Student: What is the target, and where does the binder sit on it?

Tutor: It is a lysozyme inhibitor LprI family protein from Xanthomonadales, possibly just one domain. The site is a helical face with both hydrophobic and charged side chains.

Student: Here is the target sequence: MDTAIGDTEIEECASQDLSRADSALDLTYKATLATLDKMTSDGDKGAAEAKEQLIAAQRKWDDFRKSDCDVVFYLNVEGSIRIPETMKCMANHADHRRQQLQHLFD

And here is the starting design, a 92-residue minibinder: MLEEFEKKMKKIVEAAENGEISKEEAEKLAEEEVKKFVKKVKDGGYSPDEKEEAKNAALEVLFLLLFSGPPDLRPFHHAVLQFAFRELKKLN

The predicted pose of the binder on its target:
């Protein structure tokens, strides 16, 4: 039975979770952009502007996530938990944003 | 040695953000700097507590520098941070 998990491994797990959440969001985001491009070529009159607004929104969302999770970073007085808690915050934001985008055309 | 690590890493990140180097070259350069930092700490005769402090400080520097840039650099950020976790385990 393996019960030894060091602080570095906890941080690494949180980092891997964040990487997976960011990758999944990136795939969904790019698919959403491609759908808007297809809608434009199919004659949808608003899709080109919707794409421009989505690009701007995604940049603003990323800035918001960083600032929001910086609150978590500065609230944790223990150095060993500061990074994994911030990464969890960022991963949760990415998962939520991915779900928003997945349902954008509902 | 932390200040030198931070300064060099900042230059690499800025070069990637400005398009002066590719994401792939930035990744290689950042990984090289992580390895240099680890070697200096490993070879420096530090106590276990000092090594742990150096590890945490380096991770904090990387986290703060890497995740401030544009989203299209995210694969670079994750690649460097994952590499750093593996290398910093050598200080245990």
């Amino acid at each position: 039975m393996d019960t030894a998990i060091g602080d570095t491994e906890i941080e690494e797990c949180a980092s891997q979770d964040l990487s997976r959440a960011d990758s999944a969001l990136d795939l969904t985001y790019k698919a959403t952009l491609a759908t808007l491009d297809k809608m434009t070529s199919d004659g949808d009159k608003g899709a080109a502007e919707a794409k421009e607004q989505l690009i701007a929104a995604q940049r603003k969302w990323d800035d918001f996530r960083k600032s929001d999770c910086d609150v978590v970073f500065y609230l944790n007085v223990e150095g060993s938990i500061r990074i994994p808690e911030t990464m969890k915050c960022m991963a949760n934001h990415a998962d939520h944003r991915r779900q928003q985008l997945q349902h954008l055309f509902d | 040695m932390l200040e030198e690590f931070e300064k060099k890493m900042k230059k690499i990140v800025e070069a990637a953000e400005n398009g002066e180097i590719s994401k792939e070259e930035a990744e290689k350069l950042a990984e090289e700097e992580v390895k240099k930092f680890v070697k200096k700490v490993k070879d420096g005769g530090y106590s276990p507590d000092e090594k742990e402090e150096a590890k945490n400080a380096a991770l904090e520097v990387l986290f703060l520098l890497l995740f401030s840039g544009p989203p299209d650099l995210r694969p670079f950020h994750h690649a460097v941070l994952q590499f750093a976790f593996r290398e910093l385990k050598k200080l245990n």

How do they meet?

Tutor: The binder's third and fourth helices cover the target's hydrophobic Leu18, Phe73, Met87 and Met90 and reach acidic residues such as Glu12, Asp22 and Asp62. All structures and outcomes here come from prediction, not measurement.

Student: The first trial changes the binder's third helix with F67Y. What happens?

Tutor: Predicted binding is about the same, so the start remains the current lead. Phe67 rests against the target's Leu18 and Met90. Tyrosine keeps Met90 and hydrogen-bonds to the target's Asp70 and nearby backbone, but leaves Leu18, which may offset the gain.

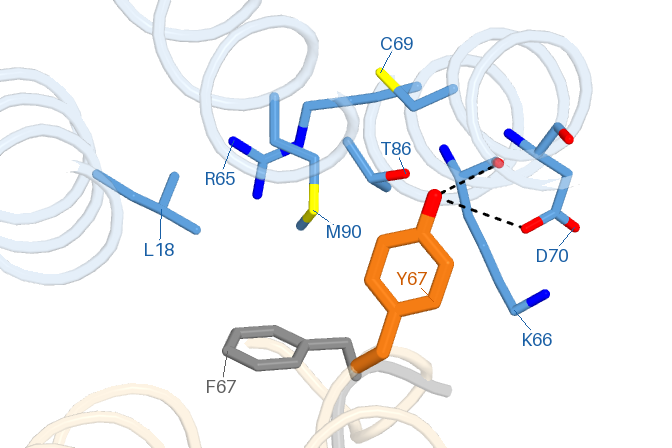
F67Y near Leu18, Asp70 and Met90, with the old side chain gray, the new one orange and target residues blue. Here and below, any dashes link polar atoms that lie close in one sampled model; some don't hold up in repeat predictions, and the text doesn't count them.

Student: What about F85V, in the fourth helix?

Tutor: The calculation shows no clear preference, and the change is not kept. Phe85 spans the target's Thr8, Glu11, Glu12 and Ser15, while the smaller valine reaches only the glutamates. A new salt bridge from binder Lys55 to Glu11 may compensate.

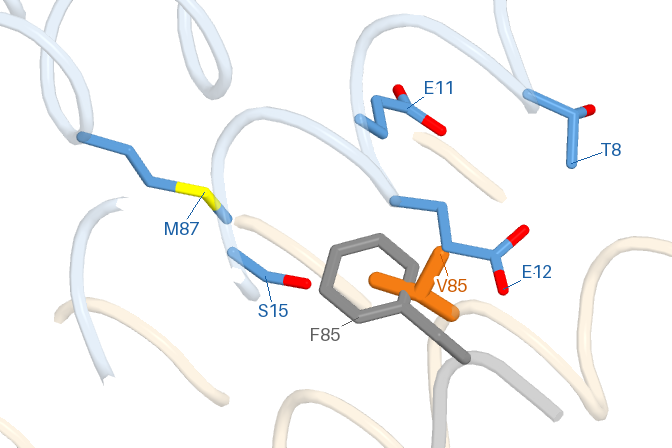
F85V with the target's Thr8, Glu11, Glu12 and Ser15.

Student: And F63E?

Tutor: It is predicted to weaken binding. Phe63 lies on the target's Phe73, Thr86, Met87 and Met90, and with glutamate no reliable complex emerges. Burying a charge on that largely hydrophobic patch is probably costly.

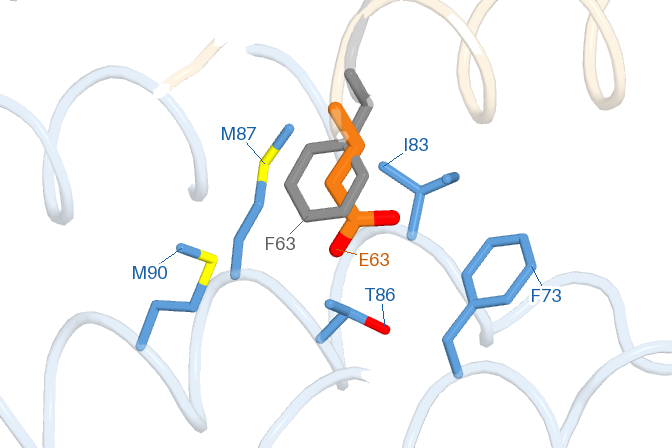
F63E with the target's Phe73, Thr86, Met87 and Met90.

Student: Suppose F85I, R86W and K89F go in together?

Tutor: The calculation disfavors them, and the binder's placement becomes uncertain. They replace the Phe85 ring, remove Lys89's salt bridge to the target's Glu12, and put tryptophan where arginine had no stable contact. So much hydrophobic surface may suit this acidic region poorly.

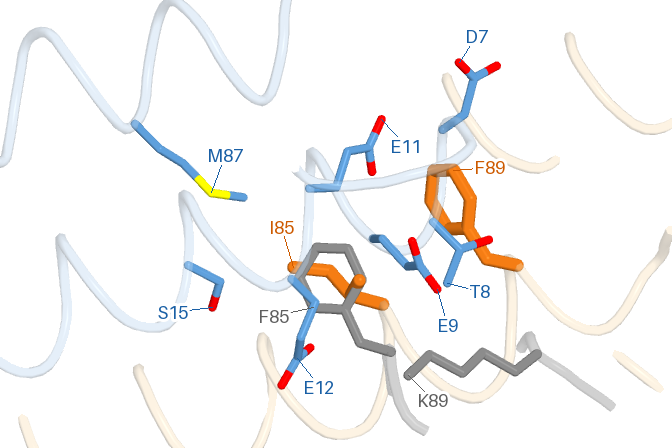
F85I and K89F with the target's Thr8, Glu11 and Glu12.

Student: What does N92S do?

Tutor: The modelled interaction is essentially unchanged, so Asn92 stays. Neither side chain engages the target consistently from this loop at the binder's end.

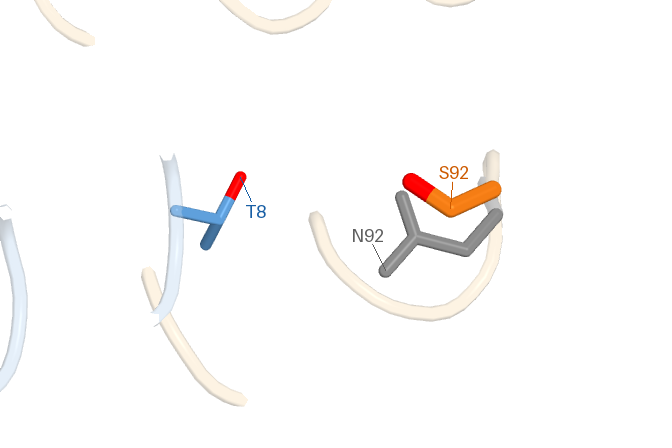
N92S with the target's Thr8.

Student: How about E52R with Q82H?

Tutor: The pair is predicted to diminish binding. Arginine might be expected to relieve repulsion between binder Glu52 and the target's Asp7, while histidine replaces a glutamine that hydrogen-bonds to the target's Ser15. With no dependable pose, the cause remains unclear.

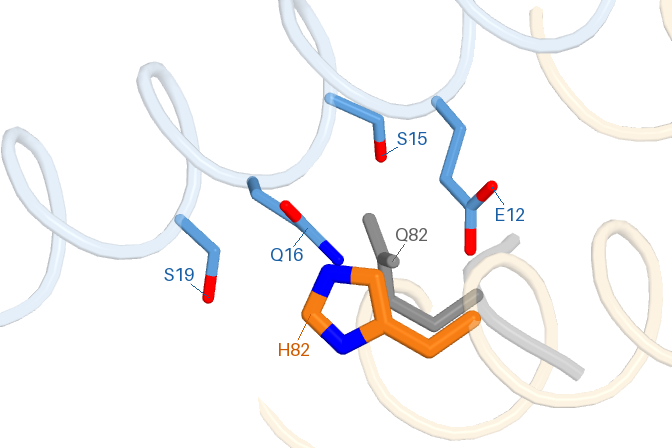
Q82H with the target's Glu12, Ser15, Gln16 and Ser19.

Student: And F67K, S68G and E87Q?

Tutor: Predicted binding holds roughly level, and none is retained. Lys67 gives up the target's Leu18 but keeps Met90 and forms a salt bridge with Asp70. Binder position 68 only grazes the target, and 87 makes no lasting contact. Position 67 seems to accept either hydrophobic or polar partners.

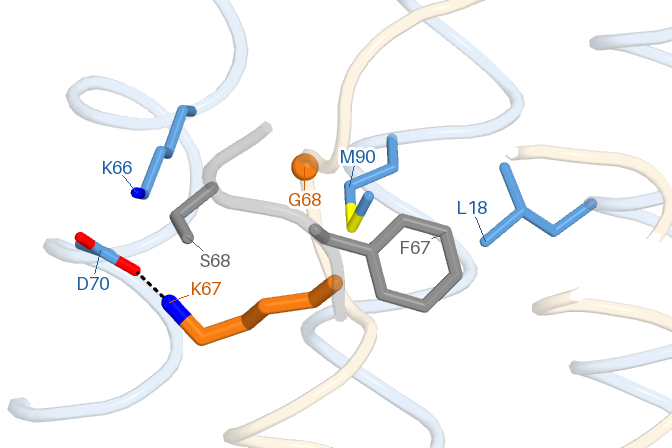
F67K and S68G with the target's Leu18, Lys66, Asp70 and Met90.

Student: What comes of F67Q, H78F and L81S?

Tutor: The modelled interaction is about as strong as before, so the start still leads. Gln67 hydrogen-bonds to the target's Asp70. Phe78 loses histidine's hydrogen bond to Asp22 and lies against Gln16 and Ser19, while Ser81 gives up leucine's contact with Met87. New contacts elsewhere, including binder Leu59 on target Thr8, may balance the losses.

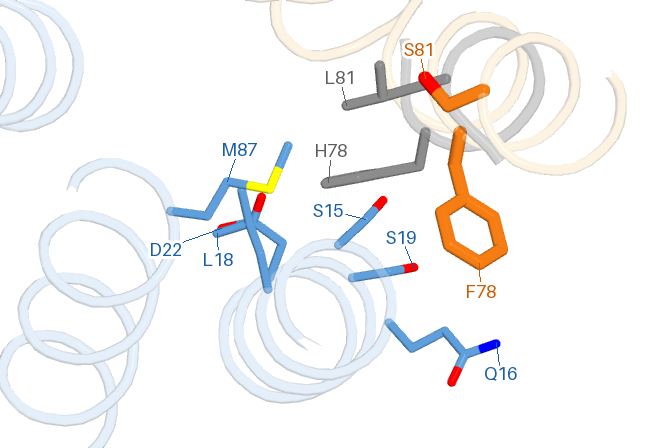
H78F and L81S with the target's Gln16, Ser19, Asp22 and Met87.

Student: What about F63L?

Tutor: It is predicted to boost binding greatly, and this design becomes the current lead. Leucine keeps the target's Thr86 and Met87, leaves Phe73 and Met90, and picks up Ile83. Binder Asn56 and Leu59 also reach Ile83, and Lys55 pairs with the target's Glu11. A smaller side chain that is still hydrophobic probably lets the third helix settle better.

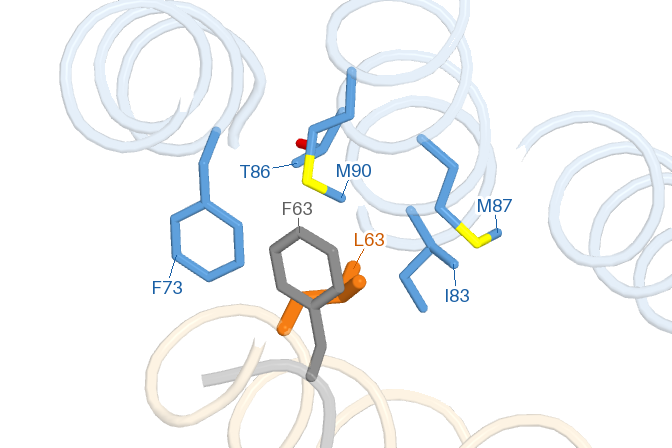
F63L with the target's Phe73, Ile83, Thr86, Met87 and Met90.

Student: On that background, what do F67M and S68D do?

Tutor: The modelled interaction gets stronger, and both join the current lead. Flexible Met67 trades the target's Leu18 for Cys69, Asp70 and Thr86 while keeping Met90. Asp68 only brushes the target's Lys66, where serine sat closer, and binder Leu63 gains contact with Phe73. Methionine may fit this surface better than a rigid ring, though the two changes are not separated.

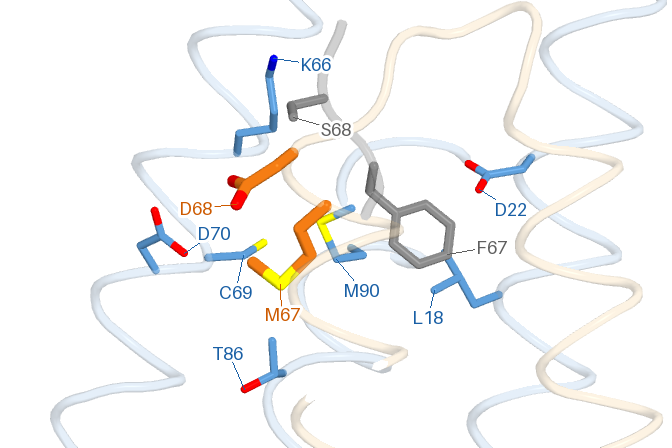
F67M and S68D with the target's Lys66, Cys69, Asp70, Thr86 and Met90.

Student: And N56F with F85T?

Tutor: They are strongly disfavored by the calculation. Phe56 keeps the target's Ile83 but exchanges Gly79 for Ser80 and Glu11. Thr85 gains a backbone hydrogen bond to Thr8 but loses Ser15. Binder Lys55 loses its bonds to Thr8 and Glu11, perhaps because the new ring intrudes, though either change could be responsible.

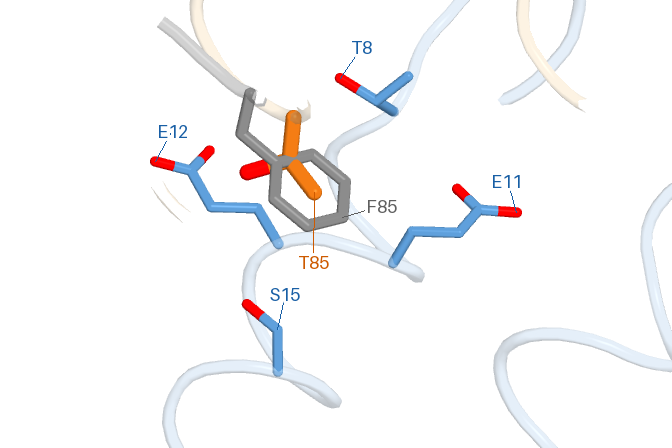
F85T with the target's Thr8, Glu11, Glu12 and Ser15.

Student: What happens with R74F?

Tutor: The modelled interaction gets weaker. Phenylalanine still touches the target's Asp22 but cannot reproduce Arg74's salt bridge to Asp62. That bridge apparently outweighs any repulsion from the target's nearby Arg65.

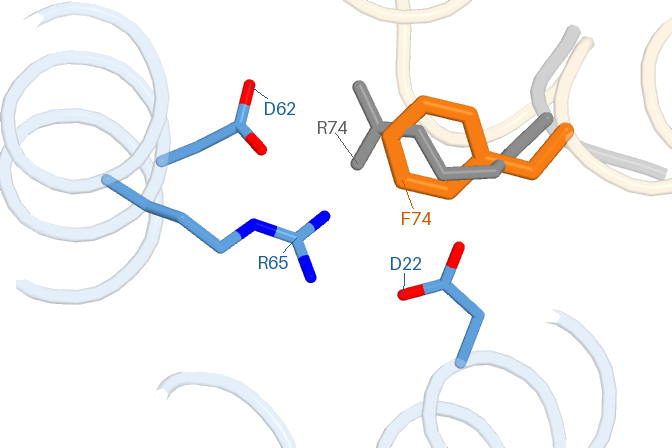
R74F with the target's Asp22, Asp62 and Arg65.

Student: How do L63Y, R74E and K89R fare?

Tutor: They are predicted to weaken binding sharply, leaving no trustworthy pose. Tyrosine brings a ring back to the patch around the target's Met87, and glutamate puts a negative charge where Arg74 paired with Asp62. Both are plausible causes, whereas Arg89 preserves the charge facing the target's Glu12.

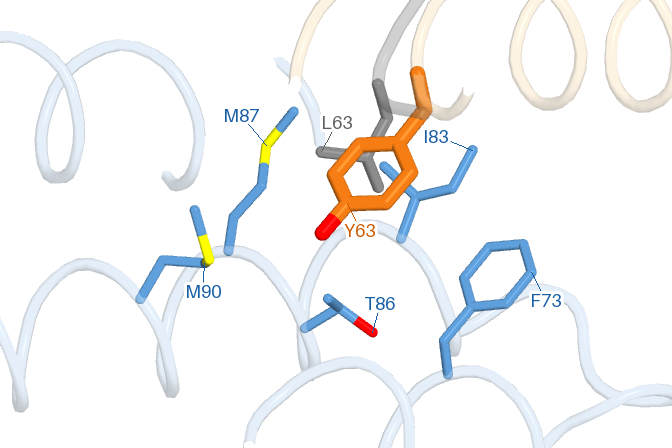
L63Y with the target's Phe73, Thr86 and Met87.

Student: What about E52K, L66Y and Q82E?

Tutor: The calculation favors them, and all three enter the current lead. Lys52 turns a like-charge pairing with the target's Asp7 into a salt bridge. Where Leu66 hardly reached the target's Leu18 and Met90, tyrosine lies against both and hydrogen-bonds to Asp22, suiting a spot with mixed chemistry. Glu82 loses glutamine's faint contacts with Ser15 and Gln16. This trial alone cannot divide the credit.

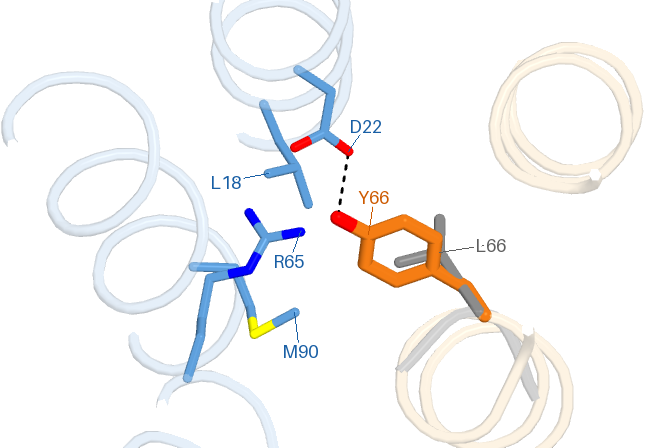
L66Y with the target's Leu18, Asp22 and Met90.

Student: And D68F?

Tutor: The modelled interaction gets much weaker. The change removes a like charge near the target's Asp70, but the ring merely skims Asp70 and Lys66. Binder Asn56 loses the target's Gly79 and Ile83, and Leu81 loses Met87. The bulk may shift the binder, though local contacts do not explain so large a drop.

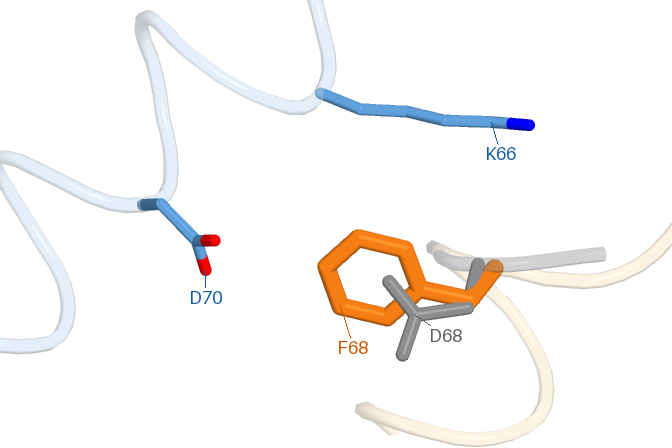
D68F with the target's Lys66 and Asp70.

Student: What of M67Y, R74K and K89Q?

Tutor: They are predicted to diminish binding severely, and no convincing complex forms. Tyrosine replaces the methionine fitted against the target's Cys69 and Met90, lysine shortens the reach toward Asp62, and glutamine removes the charge facing Glu12. Tyr67 was tolerated in the starting design, so it cannot simply be blamed.

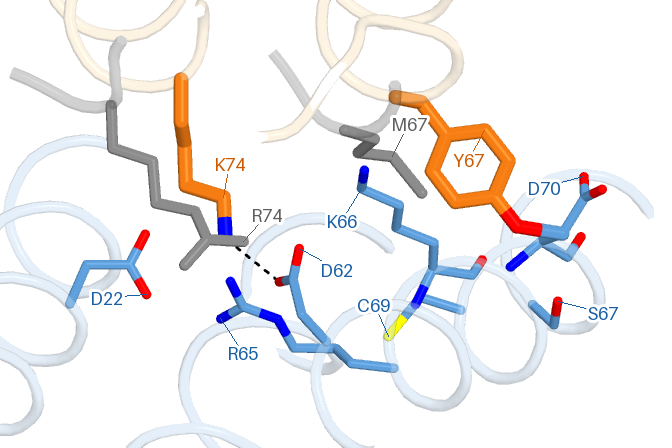
M67Y and R74K with the target's Asp62, Arg65, Cys69 and Asp70.

Student: How about L64M, Y66M and F85V?

Tutor: The calculation disfavors them heavily. Met64 keeps leucine's contact with the target's Phe73. Met66 holds Met90 but loses Leu18 and the hydrogen bond to Asp22, and Val85 loses Thr8 and Ser15. Since F85V alone was neutral earlier, losing Tyr66 is a reasonable suspect, though the background differs.

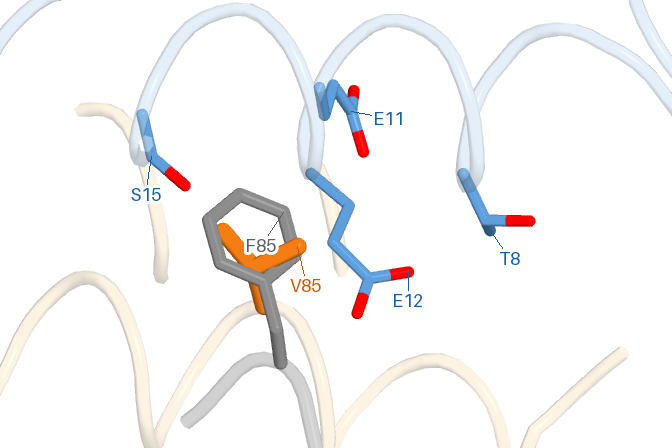
F85V with the target's Thr8, Glu11, Glu12 and Ser15.

Student: And E60R, R74M and K89V?

Tutor: Together they are predicted to weaken binding greatly, with no settled pose. The original binder residues form salt bridges to the target's Arg82, Asp62 and Glu12, respectively. All those pairings become impossible, and Arg60 would probably repel Arg82.

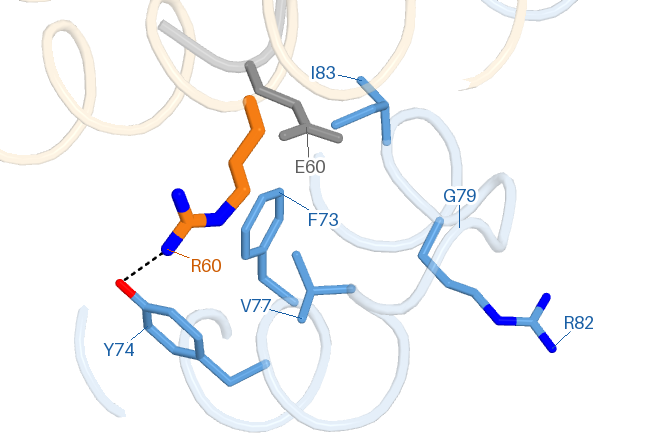
E60R with the target's Phe73, Arg82 and Ile83.

Student: What does K52S do?

Tutor: Predicted binding scarcely moves, and Lys52 stays. Serine loses the salt bridge to the target's Asp7 and makes no regular contact, so that bridge seems dispensable. This points toward Tyr66 as a source of the earlier gain, without isolating it.

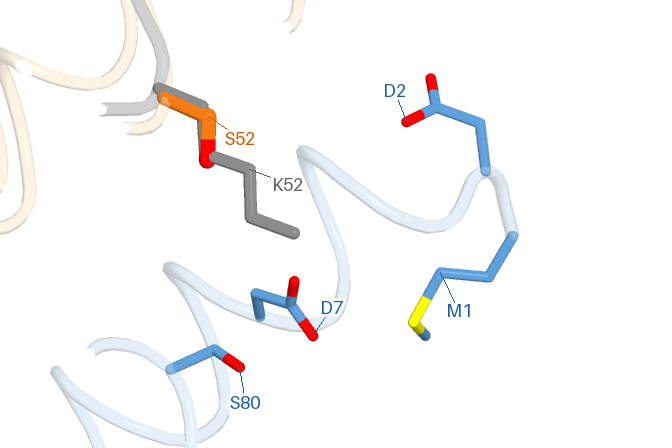
K52S with the target's Asp7 and Ser80.

Student: Which design comes out best overall?

Tutor: The one carrying E52K, F63L, L66Y, F67M, S68D and Q82E. It is predicted to bind far more strongly than the start, with a confidently modelled interface.

Its sequence is: MLEEFEKKMKKIVEAAENGEISKEEAEKLAEEEVKKFVKKVKDGGYSPDEKKEAKNAALEVLLLLYMDGPPDLRPFHHAVLEFAFRELKKLN

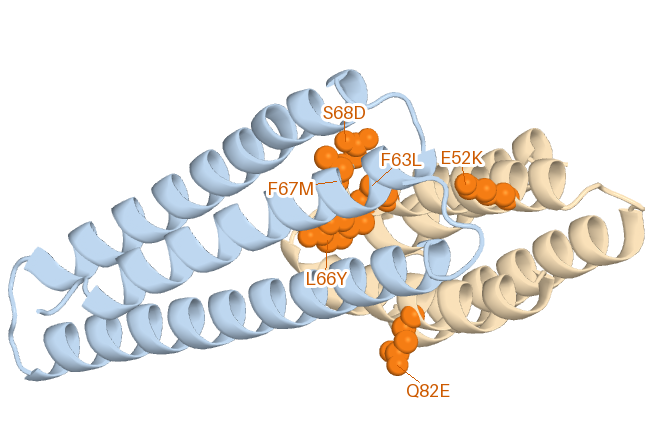
The final complex, with the target pale blue, the binder pale orange and side chains that differ from the start as orange spheres.

Student: So what does this target want from a binder?

Tutor: The predictions favor a hydrophobic center that fits without excess bulk. The clearest case is leucine at binder position 63, against the target's Phe73, Thr86 and Met87. Beside it they favor Met67 on Cys69 and Met90, and Tyr66 linking Leu18 and Met90 with Asp22, though both arrived alongside other changes.

Around that center they favor complementary charges. Binder Arg74 facing Asp62 has the most direct support, while the best design also pairs Glu60 with the target's Arg82, Lys55 with Glu11 and Lys89 with Glu12. Binder positions 52 and 92 tolerate serine, and 85 tolerated valine in the starting design.

The predictions argue against a negative charge at binder position 63, phenylalanine at 63, 68 or 74, and combinations that strip away the surrounding salt bridges.